The target is D-ribose pyranase from Pseudomonas fluorescens.

Target sequence: MKKTPLLNVALSRLIASLGHGDVVVIGDAGLPVPPGVELIDLALTHGVPDFVSTLKVVLSEMQVESHALAKEIFDKQPTALSTLDELNDEGSLGRRDLLSHEQFKVLSRQARAIVRTGECQPYCNIVLVAGVTF

Starting antibody Fv, numbered sequentially along each chain: VH: QVQLVQSGAEVKKPGASVKVSCKASGYTFTYYYINWVRQAPGQGLEWMGDIEPYSGRTQYDKKFQGRVTMTRDTSISTAYMELSRLRSDDTAVYYCARGLWIDVPDEDGQVWGQGTTVTVSS VL: DIQMTQSPSFLSASVGDRVTITCRASQGINNKLAWYQQKPEKAPKRLIYAASDLESGVPSRFSGSGSGTEFTLTISSLQPEDFATYYCQQHFNGTLTFGQGTKLEIK

In silico complex, binder last:
């Protein structure tokens, strides 16, 4: 059994293979997956796993230099938003970029992988840009 | 339609402070960072820092750390940049701008204020 | 910190010439580079983002290329309105830096 909170084999391989500037997306259950982008589908059922739990597990292993959110999240105010703001204030997410949801989907085409959660609240999607540990 | 309108020119003595305002209109103010960029006469562009209006979180270039304060008032869609302990080499045009970090298509594009001239002289 | 160095600092050229301006980053910045044009007494105007993508309304005679550490702005046939100062700008790794500028003058 691994000592870290990350147990998923596909996520472990993804994170171990990231280079500086590589893009990973964690999305809600409804986020479209562009052609040619690897899907790591964690969704089991409605709300499982939730977006926040998935994000925190990924962040336990991944150095992030910047992130992007769809700006519509501020209108819909999902419960994840307060956690995203706390992580942003701590510096765990690097610089925040705000995009329209359409711009977010364009950026997601560059992802190494999209991690799909069971999250059902709207606009719970994040782009993570890999940083360096040194 | 999308506009950033800055406060007027300032003349200051060394050691004073200046506070420049940048009023946004035509878009949702809290959705976009406001960046501050200055340009001394005959010189290049110099990024000073930015503010996220939703949270008030700021980032400053290390050259200005300790002298610059960036704030905002979301009720009037206005950002502010205050530079303290002014020196003669702070004489410049100060711009506010949004969209400097964006690498995807944006229908409104990048927007700059008209600039505010700050002159520091004894 | 990521430093951006432009060359040349000055360039004299005639209407109709092909012009090339380069920008070098002190470390890899992927494609996180923009090109700006600035005319006297005006705010800068972004021409190119993501190293090679033209902003809406920018004439096709402008093009950008490069990735990593070396980037190029090319104007294929200079027009009178193209005489200006040009800046590159990076925004990689949570930092934002402009190059020192290239002044393009009419010969």
């Amino acid at each position: 059994m691994k000592k870290t909170p990350l147990l998923n084999v596909a996520l472990s391989r993804l994170i171990a293979s990231l280079g500086h500037g590589d893009v990973v997306v964690i999305g809600d259950a409804g986020l479209p997956v562009p052609p040619g982008v690897e899907l790591i589908d964690l969704a089991l059922t409605h709300g499982v796993p939730d977006f926040v739990s998935t994000l925190k597990v990924v962040l336990s292993e991944m150095q992030v230099e910047s992130h992007a959110l769809a700006k519509e999240i501020f209108d819909k105010q999902p419960t994840a938003l307060s956690t995203l703001d706390e992580l942003n204030d701590e510096g765990s997410l690097g610089r925040r970029d705000l995009l329209s949801h359409e711009q977010f989907k364009v950026l997601s085409r560059q992802a190494r992988a999209i991690v799909r959660t069971g999250e059902c609240q709207p606009y719970c999607n994040i782009v993570l840009v890999a940083g360096v540990t040194f | 339609q999308v506009q950033l309108v800055q406060s007027g020119a300032e003349v200051k003595k060394p050691g004073a402070s200046v506070k420049v305002s940048c009023k946004a209109s035509g878009y949702t103010f809290t959705y976009y960072y406001i960046n501050w960029v200055r340009q001394a006469p005959g010189q290049g562009l110099e990024w000073m820092g930015d503010i996220e209006p939703y949270s008030g979180r700021t980032q400053y270039d290390k050259k200005f750390q300790g002298r610059v304060t960036m704030t905002r008032d979301t009720s009037i869609s206005t950002a502010y940049m205050e530079l303290s302990r002014l020196r003669s080499d702070d004489t410049a045009v100060y711009y506010c701008a949004r969209g400097l970090w964006i690498d995807v298509p944006d229908e409104d594009g990048q927007v700059w204020g008209q600039g505010t001239t700050v002159t520091v002289s004894s | 910190d990521i430093q951006m160095t432009q060359s040349p600092s000055f360039l004299s050229a005639s209407v109709g010439d092909r012009v090339t301006i380069t920008c070098r980053a002190s470390q890899g910045i992927n494609n996180k580079l923009a090109w700006y044009q600035q005319k006297p007494e005006k705010a800068p105007k972004r021409l190119i983002y993501a190293a090679s993508d033209l902003e809406s309304g920018v004439p096709s005679r402008f093009s950008g290329s490069g990735s990593g550490t070396e980037f190029t702005l090319t104007i294929s046939s200079l027009q009178p309105e193209d005489f200006a100062t040009y800046y590159c700008q990076q925004h990689f790794n949570g930092t934002l830096t402009f190059g020192q500028g290239t002044k393009l003058e009419i010969k």

All structures and outcomes here are computed predictions, untested by experiment.

With H:E52R+H:V104N+H:D106S introduced, predicted affinity falls sharply (H: and L: mark the antibody's heavy and light chains; target residues have no prefix). In the starting design, H:Glu52 forms a salt bridge with Arg96, H:Val104 rests against Gln103, and H:Asp106 grazes the same glutamine. An arginine facing Arg96 would plausibly turn attraction into repulsion, but the candidate cannot be placed reliably, so its contacts are unknown. The starting Fv remains the working design.

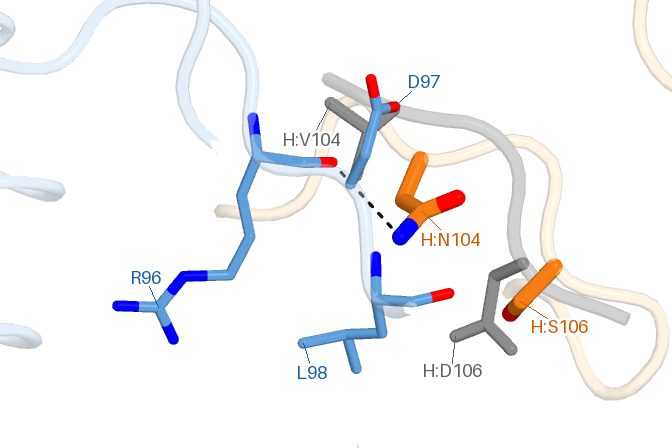
H:V104N+H:D106S near Arg96, Asp97 and Leu98, with the old binder laid onto the new pose; old side chains are gray, new ones orange and target residues blue. These views use one predicted model apiece and draw its polar contacts as dashes; the text follows the consensus of the predictions, so the two can differ.

As far as predicted binding goes, H:W101R+H:I102M+L:N31H+L:G94N is highly beneficial. Two previously idle light-chain positions gain polar partners: L:His31 hydrogen-bonds to Gln110, while L:Asn94 bonds to the Glu65 backbone and lies against Arg95. H:Met102 brushes Leu99 and Gln103. H:Arg101 packs against Arg95 as the tryptophan did, despite their like charges. The added hydrogen bonds may outweigh that repulsion, though no single change can be credited. All four enter the working design.

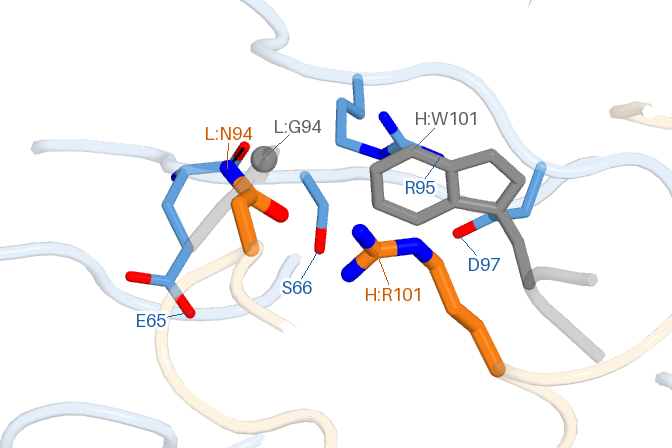
H:W101R+L:G94N with Glu65, Ser66, Arg95 and Asp97.

If H:R57H+H:D103H+H:E107Q+L:N93H is introduced, binding is expected to weaken greatly. H:His57 offers Asp89 a hydrogen bond in place of a salt bridge, and H:Gln107 lacks the glutamate's bond to Ser100. H:His103 bonds to Asp97 and L:His93 to both His20 and Glu65, but the pose shifts and L:Asn94 loses its backbone partner. The new bonds apparently do not repay the disruption, and the candidate is dropped.

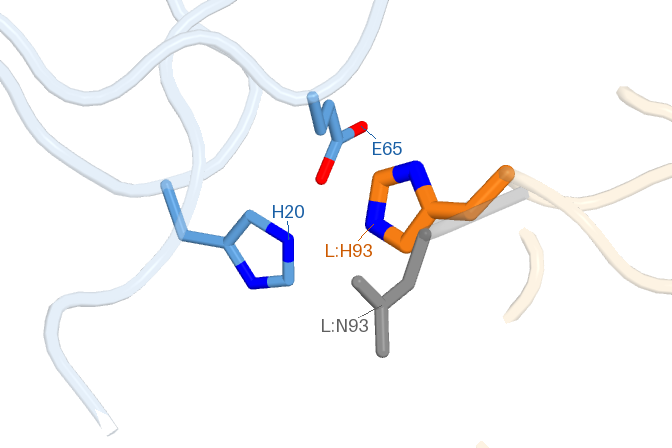
L:N93H beside His20 and Glu65.

What H:R101W+H:M102I+L:N93G does is reduce modelled binding. Glycine removes the side chain with which L:Asn93 bonds to His20, and its backbone bonds to Arg95 instead. Restoring the tryptophan relieves the like-charge pairing, yet the salt bridge from H:Asp50 to Arg95 disappears, as do the contacts of L:Asn94 with Glu65. These polar losses may explain the decline. The working design stands.

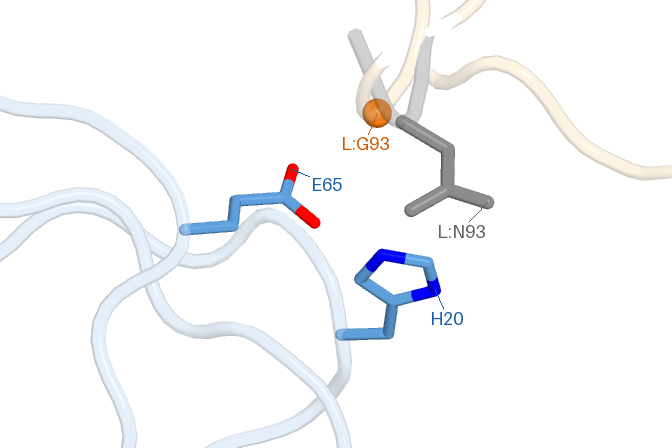
L:N93G beside His20 and Glu65.

For H:Y31D+H:Y33E+H:R101D+H:D106Y, the computed verdict is a severely impaired binder. Previously, H:Tyr31 covers Lys71, Phe74 and Leu98, while H:Tyr33 lies against Arg95 and bonds to the Arg96 backbone. Acids might seem suited to such basic neighbours, but they cannot supply a ring's broad packing surface. No dependable pose emerges to test that reading, and nothing is kept.

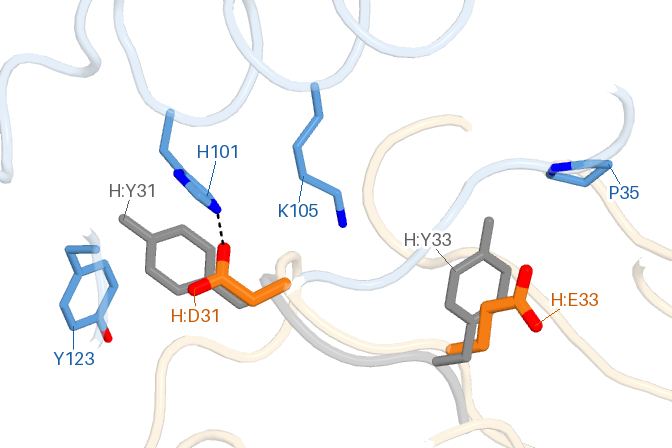
H:Y31D+H:Y33E with Pro35, His101, Lys105 and Tyr123, the old binder overlaid on the new pose.

The pairing of H:Y31D+L:H31N+L:N94G with the target is predicted to be strongly unfavorable. The light-chain reversions remove the side chains that bond to Gln110 and Glu65, and aspartate puts a charge where tyrosine meets a largely nonpolar patch. Either could hurt, but the new binding arrangement is uncertain. The working design is unchanged.

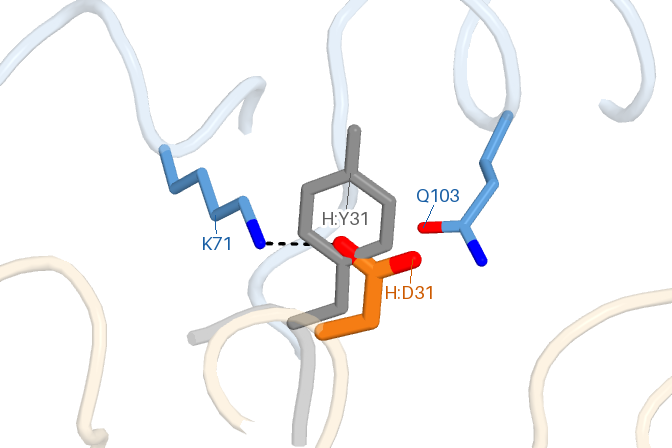
H:Y31D with Lys71 and Gln103, the old binder overlaid on the new pose.

With H:Y31L+L:K32Y+L:A50N introduced, predicted affinity holds about steady. H:Leu31 keeps the packing against Lys71 and Leu98 but misses Phe74. L:Tyr32 bonds to the Gly21 backbone, where lysine had no lasting contact, and L:Asn50 only skims Gln110, like the alanine before it. Lost hydrogen bonds from H:Tyr32 to Lys71 and H:Glu107 to Ser100 may offset the gain. The changes are not adopted.

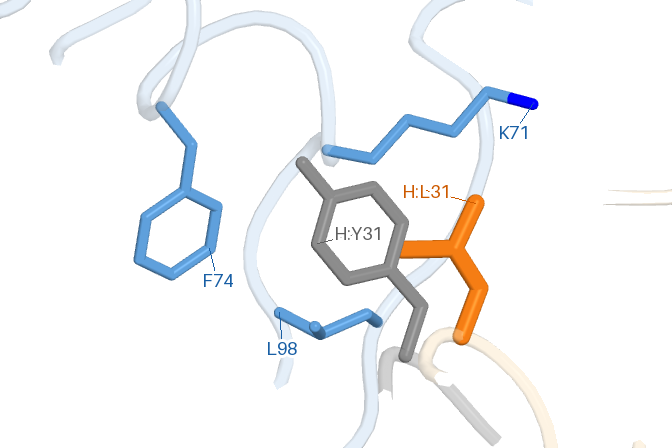
H:Y31L with Lys71, Phe74 and Leu98.

For modelled binding, H:Y31M+H:Y32D+H:Y33D is highly detrimental. H:Met31 still contacts Phe74 and Leu98, but H:Asp32 forfeits the tyrosine's bond to Lys71. H:Asp33 gains a salt bridge to Arg95 while H:Asp50 loses its own, and the new acid sits close to Asp97. The likely result is one ion pair traded for another, with added repulsion and less aromatic packing. The tyrosines stay.

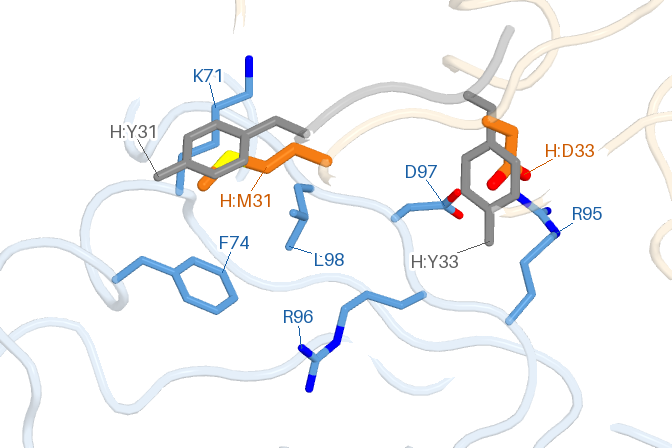
H:Y31M+H:Y33D with Lys71, Phe74 and Arg95 through Leu98.

If H:Y31F+H:R101W+L:N93G is introduced, binding is expected to stay about the same. H:Phe31 rests on Lys71 and Leu98, and H:Trp101 adds a bond from its backbone to Asp97, while L:Gly93 and L:Asn94 give up most contact with the target. The earlier, weaker candidate with H:R101W+L:N93G differs only in having H:Tyr31 and H:Ile102, so H:Phe31, H:Met102 or both appear helpful in this setting. The working design is retained.

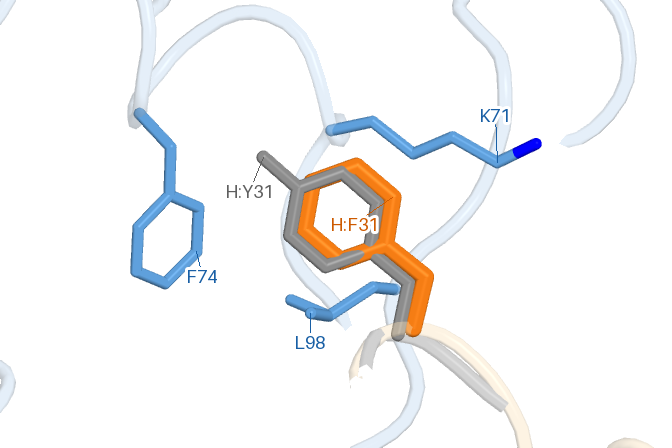
H:Y31F with Lys71, Phe74 and Leu98.

What H:Y31L+L:K32R+L:D53Y does is boost predicted binding. Leucine again covers Lys71 and Leu98. L:Arg32 packs against Gly21 and bonds to its backbone, a natural role for a long hydrogen-bond donor, while L:Tyr53 makes no lasting contact. Since H:Y31L also appears in a neutral candidate, the light-chain differences separate the two results, perhaps because Gly21 is now engaged without losses elsewhere. All three changes join the working design.

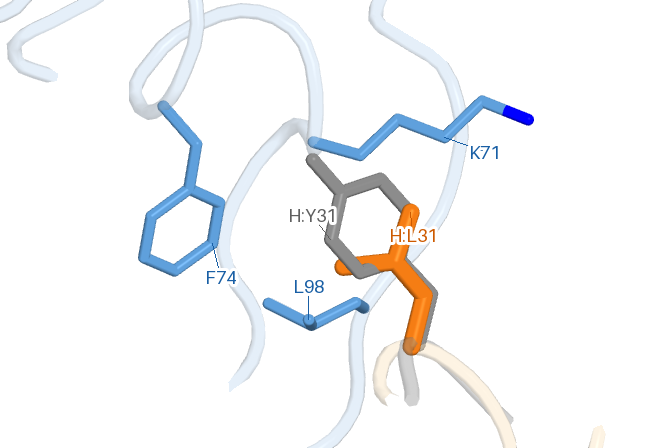
H:Y31L beside Lys71, Phe74 and Leu98.

For H:D103K+H:P105S+L:N94T, the predicted verdict is a much poorer binder. H:Pro105 bonds through its backbone to Gln103, and serine may loosen the loop that presents this bond. Lysine reverses a charge near Leu107 and Gln110, and threonine may lack the reach of L:Asn94 toward Glu65. Without a trustworthy pose these remain conjectures, and the candidate is set aside.

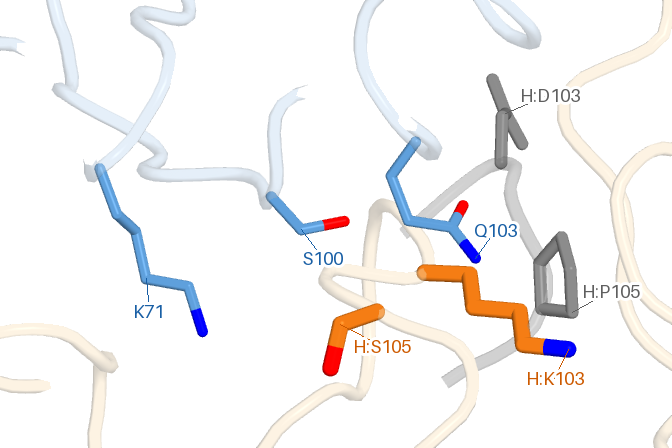
H:P105S+H:D103K with Lys71, Ser100 and Gln103, the old binder overlaid on the new pose.

Against this target, H:Y33W+H:V104S+L:R32I is computed to be very unfavorable. H:Trp33 preserves the tyrosine's contacts with Arg95 and Arg96. Small, polar H:Ser104, however, keeps only Gln103 and loses the valine's hydrophobic partners Val106 and Leu107, while L:Ile32 lets go of Gly21. The pose shifts and the H:Pro105 bond breaks. These losses seem likelier causes than the larger ring. None of the changes is kept.

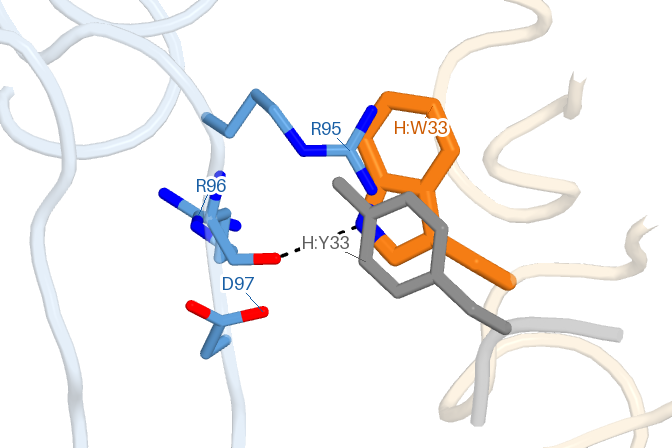
H:Y33W with Arg95, Arg96 and Asp97.

With H:Y33V+H:R101Q+H:P105S introduced, modelled affinity drops steeply. Two side chains that pack against Arg95 are replaced together with the proline at Gln103. Valine has neither tyrosine's ring nor its hydroxyl, which suggests a poorer fit to this strand, although the complex is too uncertain to show it. The working design stays as it is.

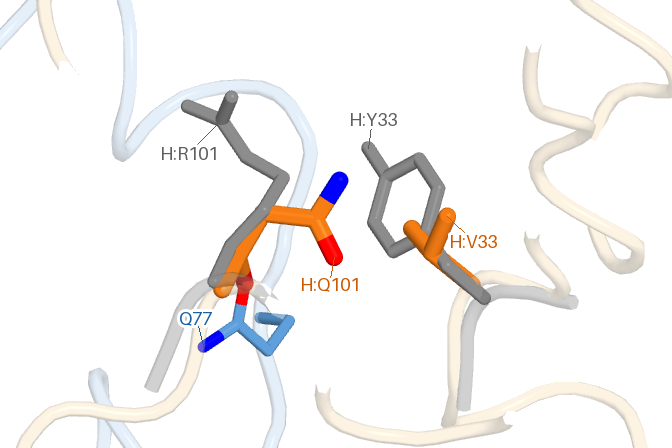
H:R101Q+H:Y33V with Gln77, the old binder overlaid on the new pose.

As far as computed binding goes, H:Y32Q+L:F92Y+L:N93Q is strongly detrimental. H:Gln32 loses the bond to Lys71. L:Tyr92 and L:Gln93 both bond to His20, but the phenylalanine's contact with Gly21 is gone, and L:Asn94 disengages from Glu65 and Arg95. The larger side chains may satisfy His20 at their neighbour's expense. The candidate is discarded.

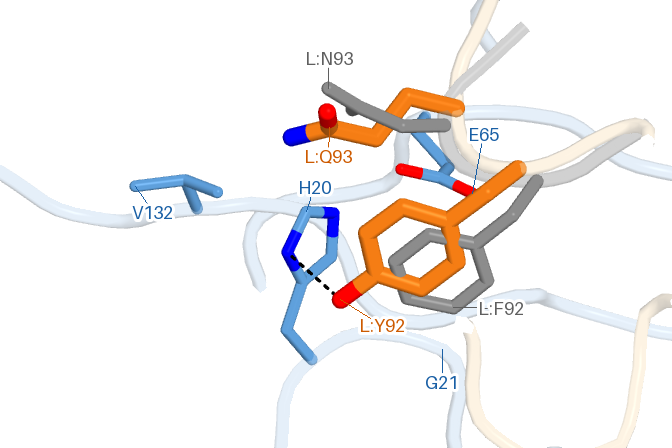
L:N93Q+L:F92Y with His20, Gly21, Glu65 and Val132.

If H:T28N+H:G99L+L:T95S is introduced, binding is expected to improve slightly. None of these positions makes steady contact before or after, so any effect is presumably indirect, perhaps through loop shape. H:Met102 settles against Asp97 and Leu99, and H:Tyr32 against Leu98. In exchange, H:Leu31 leaves Lys71, H:Tyr33 loses its bond to Arg96, and H:Arg57 loses its salt bridge to Asp89. The changes are kept.

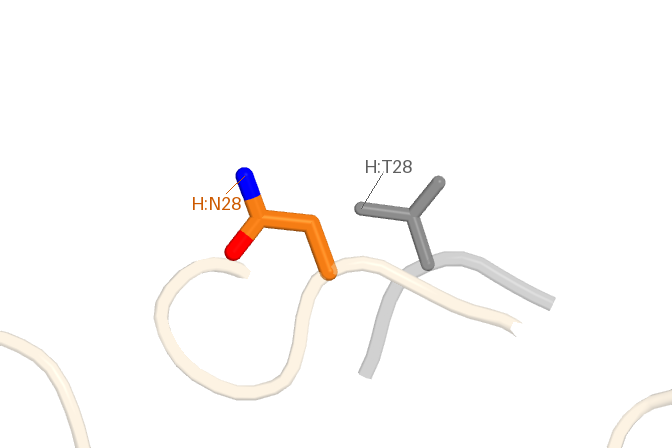
H:T28N, with no target residue near enough to be drawn.

This candidate is the best overall, predicted to bind far better than the starting Fv: VH: QVQLVQSGAEVKKPGASVKVSCKASGYNFTLYYINWVRQAPGQGLEWMGDIEPYSGRTQYDKKFQGRVTMTRDTSISTAYMELSRLRSDDTAVYYCARLLRMDVPDEDGQVWGQGTTVTVSS VL: DIQMTQSPSFLSASVGDRVTITCRASQGINHRLAWYQQKPEKAPKRLIYAASYLESGVPSRFSGSGSGTEFTLTISSLQPEDFATYYCQQHFNNSLTFGQGTKLEIK

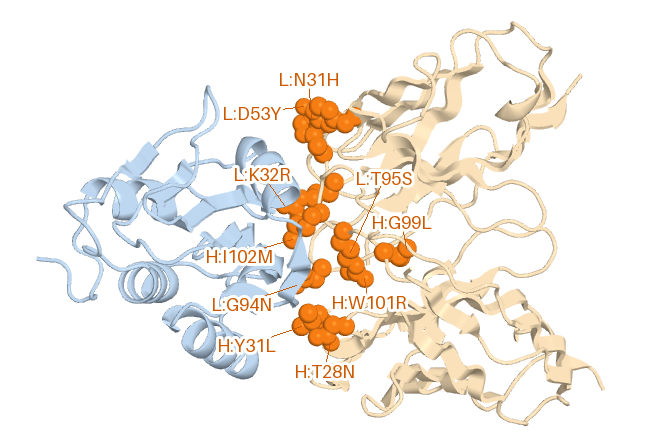
The final complex, with the target pale blue, the binder pale orange and side chains that differ from the start as orange spheres.

The predictions favor a binder that combines nonpolar packing on the target's Arg95 to Leu99 strand and adjoining helix with hydrogen bonds around them. H:Met102 and H:Val104 supply hydrophobic side chains for Leu99, Val106 and Leu107, supported by backbone bonds from H:Pro105 to Gln103 and H:Asp103 to Gln110, and by H:Glu107 at Ser100. Leu98 suits nonpolar or aromatic partners such as H:Leu31 and H:Tyr32. Arg95 is served by the H:Tyr33 ring and the H:Asp50 carboxylate, with arginine or tryptophan tolerated at H:101. On the light chain, the favored set is aromatic L:Phe92 plus polar side chains of suitable reach: L:Arg32 for Gly21, L:Asn93 for His20 and L:Asn94 for Glu65.

The predictions disfavor candidates that put acids at H:31 to H:33, replace H:Val104 or H:Pro105 with small polar residues, or enlarge L:Asn93. Because every candidate carries several changes, these preferences are inferred from combinations.